Scientist: The target is a PadR family transcriptional regulator from a Candidatus Bathyarchaeota archaeon.

Target sequence: MPRGKRKSGRLQVFKGREAKLNSAIFHILALKGPQTIYDIHKQVKTRRRLRHVRYATVNKRVRTLEKSGYVKKIGVKKTKAGFKASIYELTARAYLAVLLSQINMDRFLEEAEDDTVLSALAALSSAAQLLSMDRKS

Starting nanobody, numbered sequentially along the chain: QVQLVESGGALVQPGGSLRLSCAASGFPLAFLIVRWYRQAPGKEREWVAGMLGITGETSYEDSVKGRFTISRDDARNTVYLQMNSLKPEDTAVYYCNVPVTHDYWGQGTQVTVSS

The predicted pose of the binder on its target:
Amino acid sequence: MPRGKRKSGRLQVFKGREAKLNSAIFHILALKGPQTIYDIHKQVKTRRRLRHVRYATVNKRVRTLEKSGYVKKIGVKKTKAGFKASIYELTARAYLAVLLSQINMDRFLEEAEDDTVLSALAALSSAAQLLSMDRKS
Amino acid sequence: QVQLVESGGALVQPGGSLRLSCAASGFPLAFLIVRWYRQAPGKEREWVAGMLGITGETSYEDSVKGRFTISRDDARNTVYLQMNSLKPEDTAVYYCNVPVTHDYWGQGTQVTVSS
Repeated sequence: MPRGKRKSGRLQVFKGREAKLNSAIFHILALKGPQTIYDIHKQVKTRRRLRHVRYATVNKRVRTLEKSGYVKKIGVKKTKAGFKASIYELTARAYLAVLLSQINMDRFLEEAEDDTVLSALAALSSAAQLLSMDRKS
Repeated sequence: QVQLVESGGALVQPGGSLRLSCAASGFPLAFLIVRWYRQAPGKEREWVAGMLGITGETSYEDSVKGRFTISRDDARNTVYLQMNSLKPEDTAVYYCNVPVTHDYWGQGTQVTVSS
């Protein structure tokens, strides 16, 4: 079972030829919340490097991210055409991955003032505690 | 317990400004993602704006770009939505949302823009 920083220091989801599409999907879901694959496809195509990506490619990628534990199905909604479409959301693991991908951690650690670093530590400690302990309330 | 409270909604004239607040208790907002949504009468709730916690990166729905600004005050554990150049079509109940493990929502705050 992976647990250490050396085994998970780089996320596979942000490496390789699928990194651009994965990152786009993560960003859309992080900023805008739960979406259908149709909505995700429409939005990823606004990116220059992804403007030609096919619906089926996005569908397969979302399903792979679901199997990898980064997205989850949270319900269905009826489309304007009357079909049922699954709604997907990032998991907590994926939200963390998105946030960490936003910063250059080496630069943050080199340049941040001590008060900023301590605030980050406090927030991460509180978040870890909230996720593990507040569920028992 | 974890709570979100929106406030600041009011009746304003077209062209006016309003600042909404979303205050969190029970958890710090500093590293979390915060979103604003709105729901007009008879319509589905729609996304308005989002902010990533650490970087402060923001994104806005096209019809509000340049008029609405999302910001954060970490000392007050509060996120704001500054709304300028308000239009009648901005009339809605506004909600903030923090997608931690519980997907918390507030009760909403009513914004009405009419002449």

Colleague: Every structure here, and every gain, loss or lack of change, is computed rather than measured.

Scientist: For the first round, I'm thinking about Phe31→Lys + Thr101→Gln for the binder. Phe31 in CDR1 rests against the target's Ala120, and Thr101 in CDR3 grazes its Ala92. Worth it?

Colleague: Not for binding; no change is expected. Lys31 meets target Ala123, and Gln101 makes a backbone hydrogen bond with target Asp134. The binder shifts and picks up contacts elsewhere, apparently with no net benefit. The starting design remains the template, the one each edit builds on.

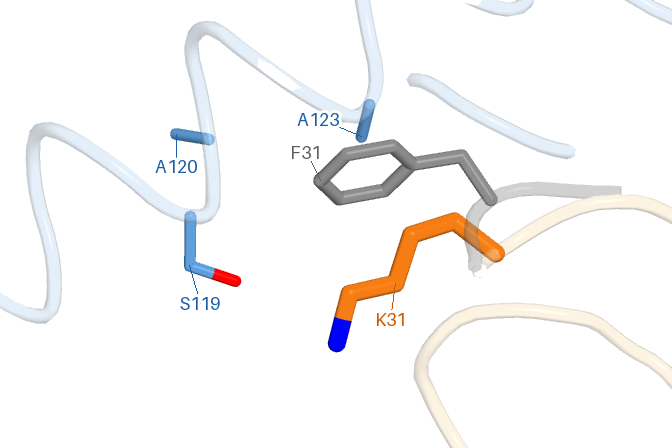
Phe31→Lys near target Ser119, Ala120 and Ala123, with the old side chain gray, the new one orange and target residues blue. Each close-up shows one of several predicted models, with close polar atoms joined by dashes; the discussion ignores those that don't recur across predictions.

Scientist: The binder's Arg35 in CDR1 hydrogen-bonds to the target's Tyr95 and the backbone of its Leu29 and Ala30, and touches its Gly33. Rate Arg35→Met: helps, hurts, or neutral?

Colleague: It hurts badly in the prediction, and the binder can no longer be placed reliably. Methionine is long but cannot donate arginine's hydrogen bonds, which probably anchor the interface. The template keeps Arg35.

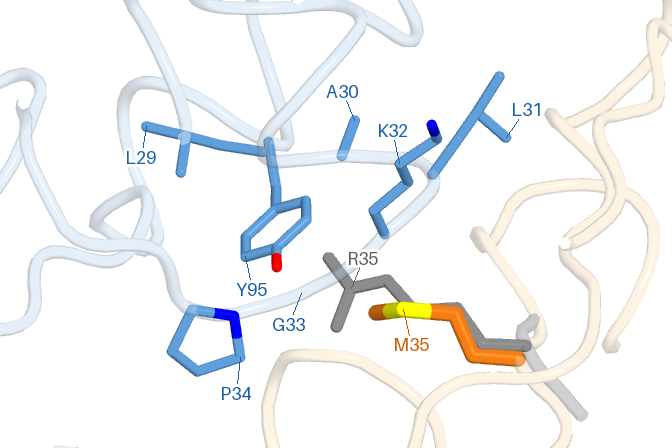
Arg35→Met beside target Leu29 through Pro34 and Tyr95.

Scientist: Take the same arginine, with its bonds to the target's backbone and Tyr95. Does the Arg35→Pro variant hold on more tightly?

Colleague: Seemingly not; its predicted grip loosens, so the edit is dropped. No dependable arrangement of the complex emerges. Proline cannot supply those bonds either, and it may also disturb the binder's strand.

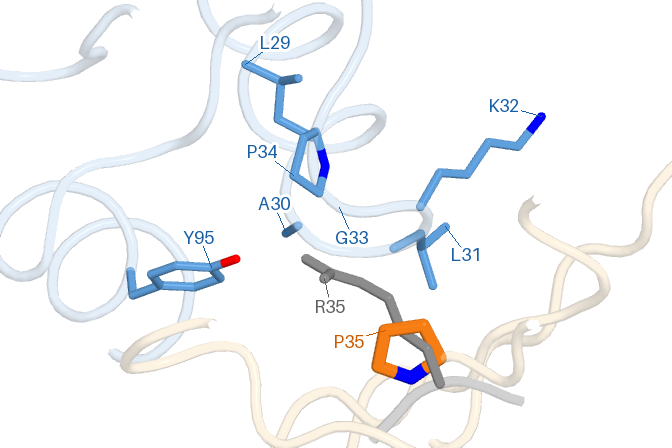
Arg35→Pro with target Leu29, Ala30, Gly33 and Tyr95.

Scientist: Back to the binder's Phe31, which lies on target Ala120. Is Phe31→Glu likely to strengthen binding?

Colleague: No, it's predicted to be neutral. Glu31 lies against target Ser119 and Ala123, and the binder shifts, gaining contacts with target Ser126 and Met133. With both glutamate and the earlier lysine tolerated, charge here seems to matter little. Phe31 stays.

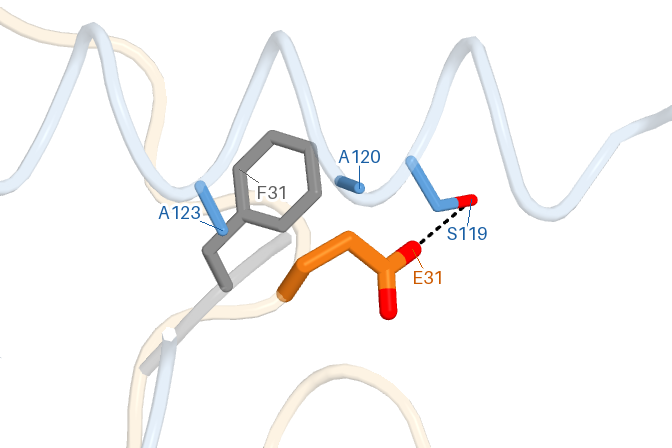
Phe31→Glu near target Ser119, Ala120 and Ala123.

Scientist: The binder's Ala30, in CDR1, has no lasting contact with the target. Is Ala30→Arg worth making?

Colleague: Probably, yes. A gain in binding is predicted, and Arg30 enters the template. It only brushes target Thr116 and Ser119, while binder Arg35 loses its touch on target Gly33. A long polar side chain may suit this edge of the interface, but such faint contacts don't really explain the gain.

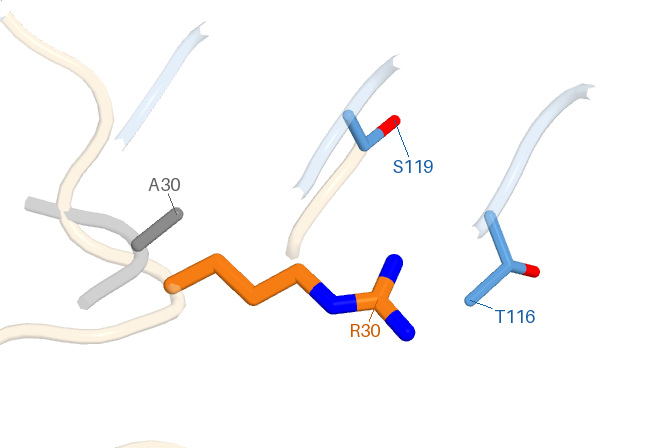
Ala30→Arg with target Thr116 and Ser119.

Scientist: Thr58 in the binder's CDR2 also lacks a steady partner. Does Thr58→Met help, hurt, or do neither?

Colleague: Neither, by the prediction. Met58 just reaches target Leu31, and binder Phe31 loses a contact with target Leu99. Position 58 is probably too peripheral for the extra hydrophobic surface to count. The template is unchanged.

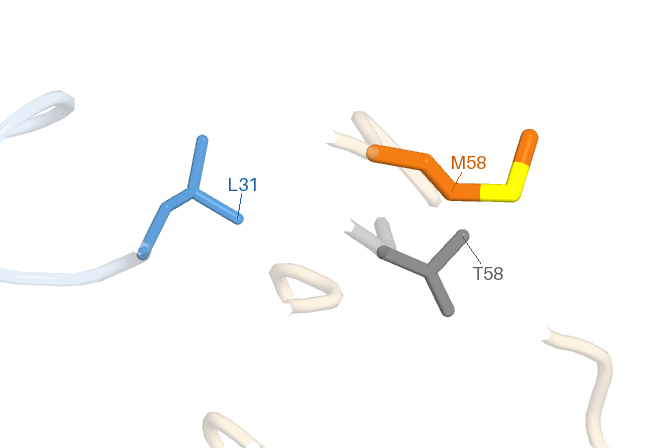
Thr58→Met beside target Leu31.

Scientist: The binder's Gly50, in CDR2, skims target Leu31. Does the Gly50→Ser variant hold the target more tightly?

Colleague: Seemingly not; its modelled grip weakens. Ser50 presses on target Leu31 and hydrogen-bonds to its backbone, but the binder's Trp47 and Leu52 stop packing against that leucine, and its Thr55 loses a hydrogen bond to target Gln102. Glycine likely leaves room for its neighbours to close around Leu31, so one new bond comes at their expense. Gly50 stays.

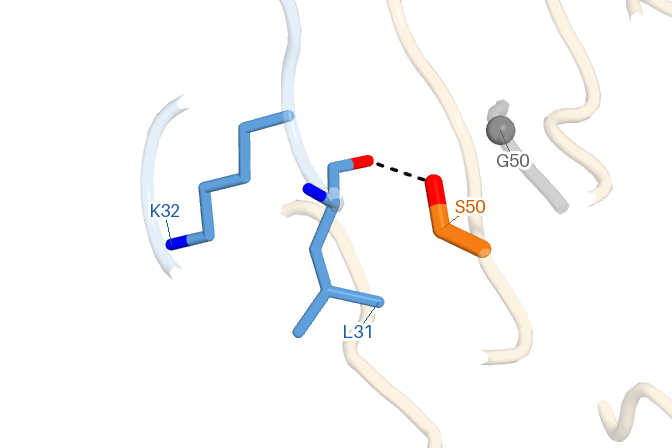
Gly50→Ser with target Leu31 and Lys32.

Scientist: The template's Arg30 lightly touches target Thr116 and Ser119. Is Arg30→Pro likely to improve binding?

Colleague: No, it computes as about the same, so Arg30 is retained. Pro30 has no stable target contact. Binder Pro28 now meets target Ser119, and binder Phe31 trades target Leu99 for Phe108. Since proline does as well as arginine, the earlier gain probably doesn't depend on positive charge; an effect on the loop's shape is possible.

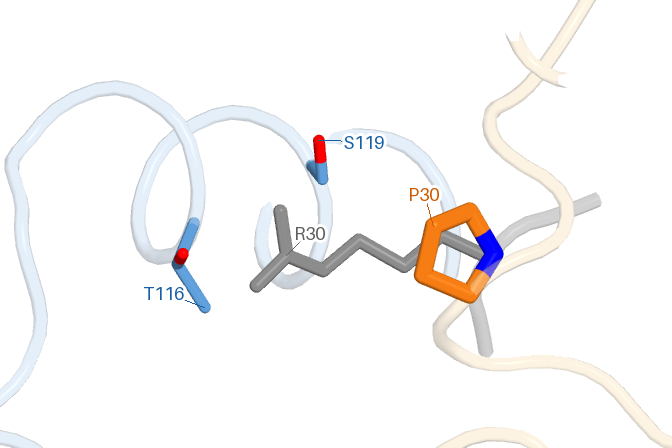
Arg30→Pro near target Thr116 and Ser119.

Scientist: I'm thinking about Gly53→Pro in the binder's CDR2, where the glycine makes a backbone hydrogen bond with target Gln102. Worth it?

Colleague: Probably, yes. Binding is predicted to rise, and Pro53 joins the template. That hydrogen bond goes, but the ring settles on target Leu99. The binder also gains contacts from Phe27 to target Ala123, Arg35 to target Leu31, and Ile54 to target Gln102. Proline plausibly stiffens the loop while offering a compact nonpolar surface to the target's helix.

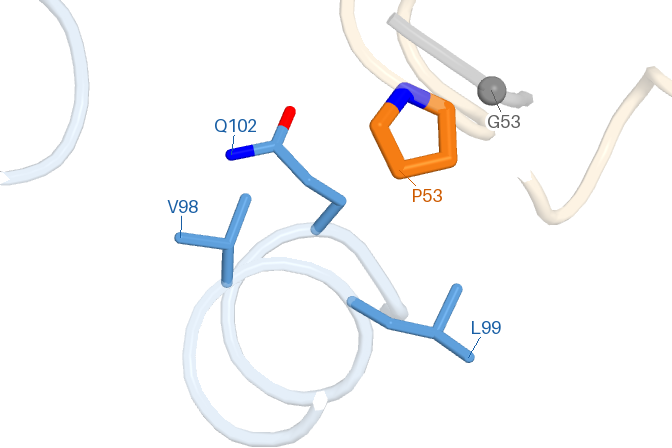
Gly53→Pro beside target Val98, Leu99 and Gln102.

Scientist: Rate Arg35→Lys + Ser59→Phe. Binder Arg35 still has its hydrogen bonds and now leans on target Leu31 and Lys32, while Ser59 in CDR2 sits against that same Leu31.

Colleague: It hurts, with a large predicted loss, and the pair is discarded. The binder's placement is too uncertain to read contacts from. Lysine keeps the charge but lacks arginine's broad fan of hydrogen-bond donors, and phenylalanine may crowd Leu31. This round can't divide the blame between them.

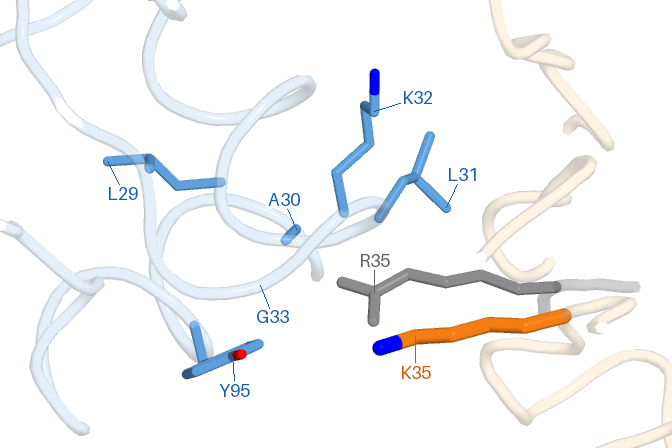
Arg35→Lys with target Leu29 through Gly33 and Tyr95.

Scientist: Thr55 in the binder's CDR2 rests on target Gln102 and hydrogen-bonds to it. Does the Thr55→Val variant grip more tightly?

Colleague: Seemingly not; its predicted grip stays similar. Valine has nearly the same shape without the hydroxyl, and it only grazes Gln102. That hydrogen bond may be worth little because water can satisfy the same groups. The template keeps Thr55.

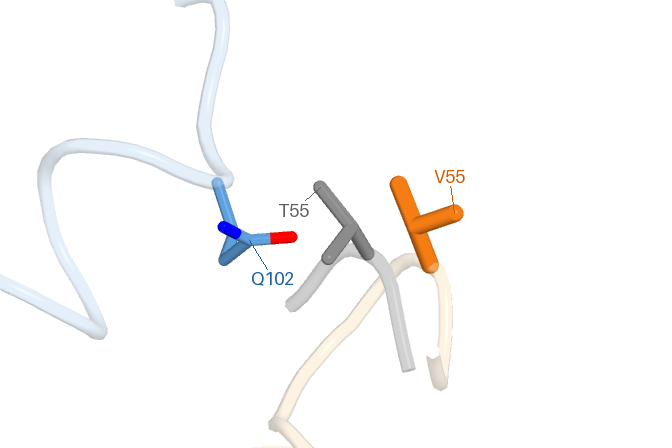
Thr55→Val beside target Gln102.

Scientist: Is Arg30→Glu + Ile54→Arg likely to strengthen binding? Binder Arg30 brushes target Thr116, and Ile54 in CDR2 nestles against target Leu99, Gln102 and Ile103.

Colleague: No, it's expected to weaken it, so neither edit is kept. Glu30 finds no steady partner, Arg54 only skims target Gln102 and Phe108, and binder Arg35 comes off target Lys32. A long charged residue probably fits poorly on the largely hydrophobic patch by position 54, though the charge reversal at 30 could contribute.

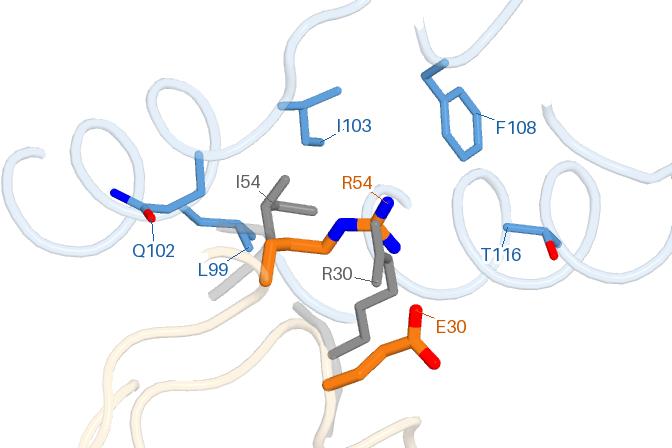
Arg30→Glu + Ile54→Arg with target Leu99, Gln102, Ile103, Phe108 and Thr116.

Scientist: The binder's Phe27, in CDR1, lies against target Ala123. Is Phe27→Trp worth a try?

Colleague: Not for binding; no change is expected. Trp27 makes no consistent contact with the target, which suggests that the touch on Ala123 contributes little. Phe27 remains.

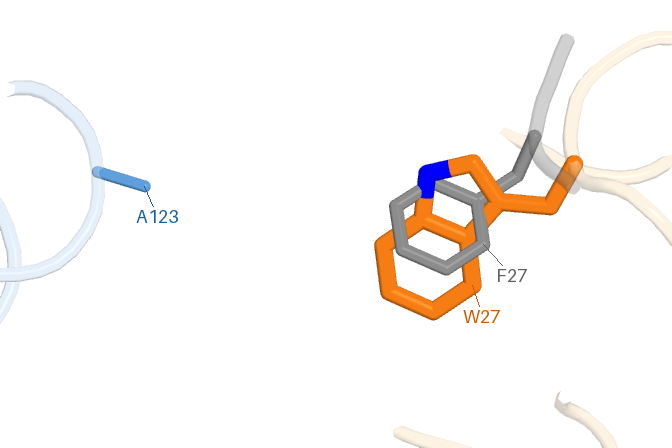
Phe27→Trp near target Ala123.

Scientist: How would you rate Ser59→Trp on its own? That binder serine sits against target Leu31.

Colleague: It's predicted to hurt. Trp59 reaches the target's Ile28, Leu31 and Arg47, but the binder shifts and its Phe27 leaves target Ala123. That contact looks dispensable from the previous round, so the likelier cause is a bulky ring nudging the whole binder into a poorer fit. Ser59 stays.

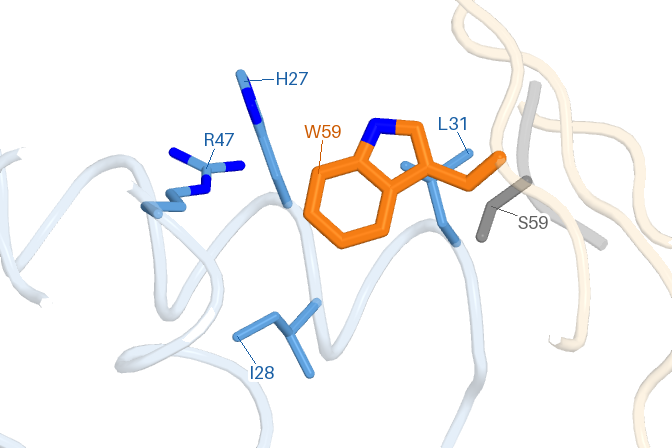
Ser59→Trp with target His27, Ile28, Leu31 and Arg47.

Scientist: Binder Ile33 in CDR1 touches target Ala30 and Tyr95, and binder Ile54 touches target Leu99, Gln102 and Ile103. Does the Ile33→Val + Ile54→Val variant hold on more tightly?

Colleague: Seemingly yes, as modelled, and it becomes the template. Val33 keeps both partners, while Val54 keeps only Gln102. Binder Pro53 gains target Val98, and binder Arg35 loses target Leu31. Trimming each side chain by a carbon may let the loops seat better, but neither edit can be credited alone.

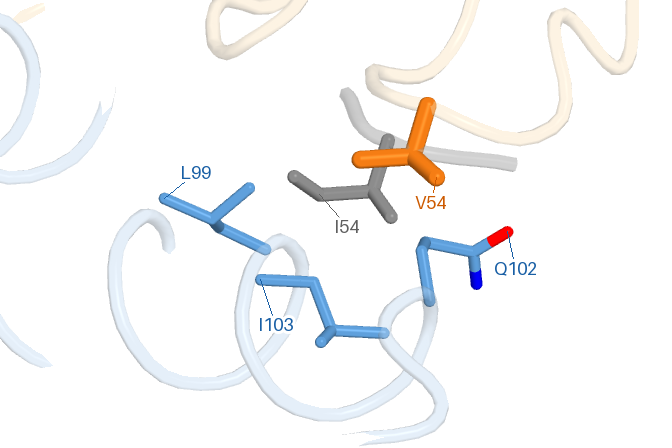
Ile54→Val beside target Leu99, Gln102 and Ile103.

Scientist: Is Phe31→Met + Pro53→Leu likely to tighten binding? Both binder residues rest on target Leu99, and Pro53 also on target Val98.

Colleague: No, weaker binding is predicted, and the template stands. Neither new side chain keeps a stable target contact. Binder Thr55 loses its bond to target Gln102, although binder Glu57 reaches target Leu31. Both replacements are hydrophobic, so the trouble may be swapping rigid rings for flexible chains. Their separate effects are unknown.

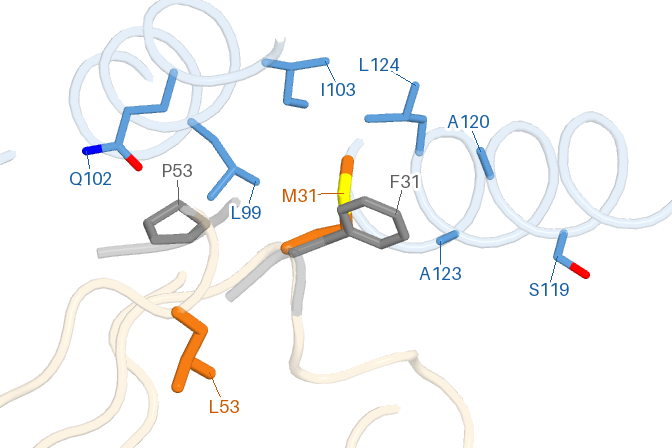
Phe31→Met + Pro53→Leu with target residues including Leu99, Gln102, Ala120 and Ala123.

Scientist: Which design comes out best overall?

Colleague: The one carrying Ala30→Arg + Ile33→Val + Gly53→Pro + Ile54→Val. It is predicted to bind far better than the starting nanobody, with moderate confidence in the modelled interface.

Final sequence: QVQLVESGGALVQPGGSLRLSCAASGFPLRFLVVRWYRQAPGKEREWVAGMLPVTGETSYEDSVKGRFTISRDDARNTVYLQMNSLKPEDTAVYYCNVPVTHDYWGQGTQVTVSS

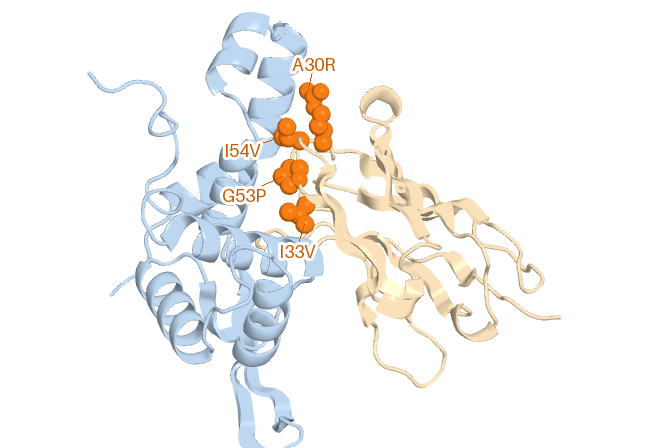
The whole final complex, with the target pale blue, the binder pale orange and side chains that differ from the start as orange spheres.

Scientist: So what does this target want from a binder?

Colleague: The predictions favor a close fit on two patches. The first is the target's helix end at Leu29 to Lys32, together with its Tyr95. There they favor arginine at binder position 35, donating hydrogen bonds; every variant that replaces it fares worse. The binder's framework Trp47 and its Leu52 cover target Leu31, and its Val33 and Pro99 meet Tyr95, though Trp47, Leu52 and Pro99 are untested by edits. Nearby, small residues are favored at binder positions 50 and 59.

The second patch is the target's Val98, Leu99 and Gln102. It appears to suit a compact, rigid, nonpolar CDR2, with proline at 53 and, when paired with Val33, valine at 54. At the binder's rim, arginine or proline does better than alanine at 30, while 27, 31, 55 and 58 tolerate some change.

The predictions argue against replacing Arg35 or adding bulk around target Leu31, even when that brings new contacts. More tentatively, since the evidence comes from paired edits, they disfavor a long charged side chain at binder position 54 and a flexible one at 53.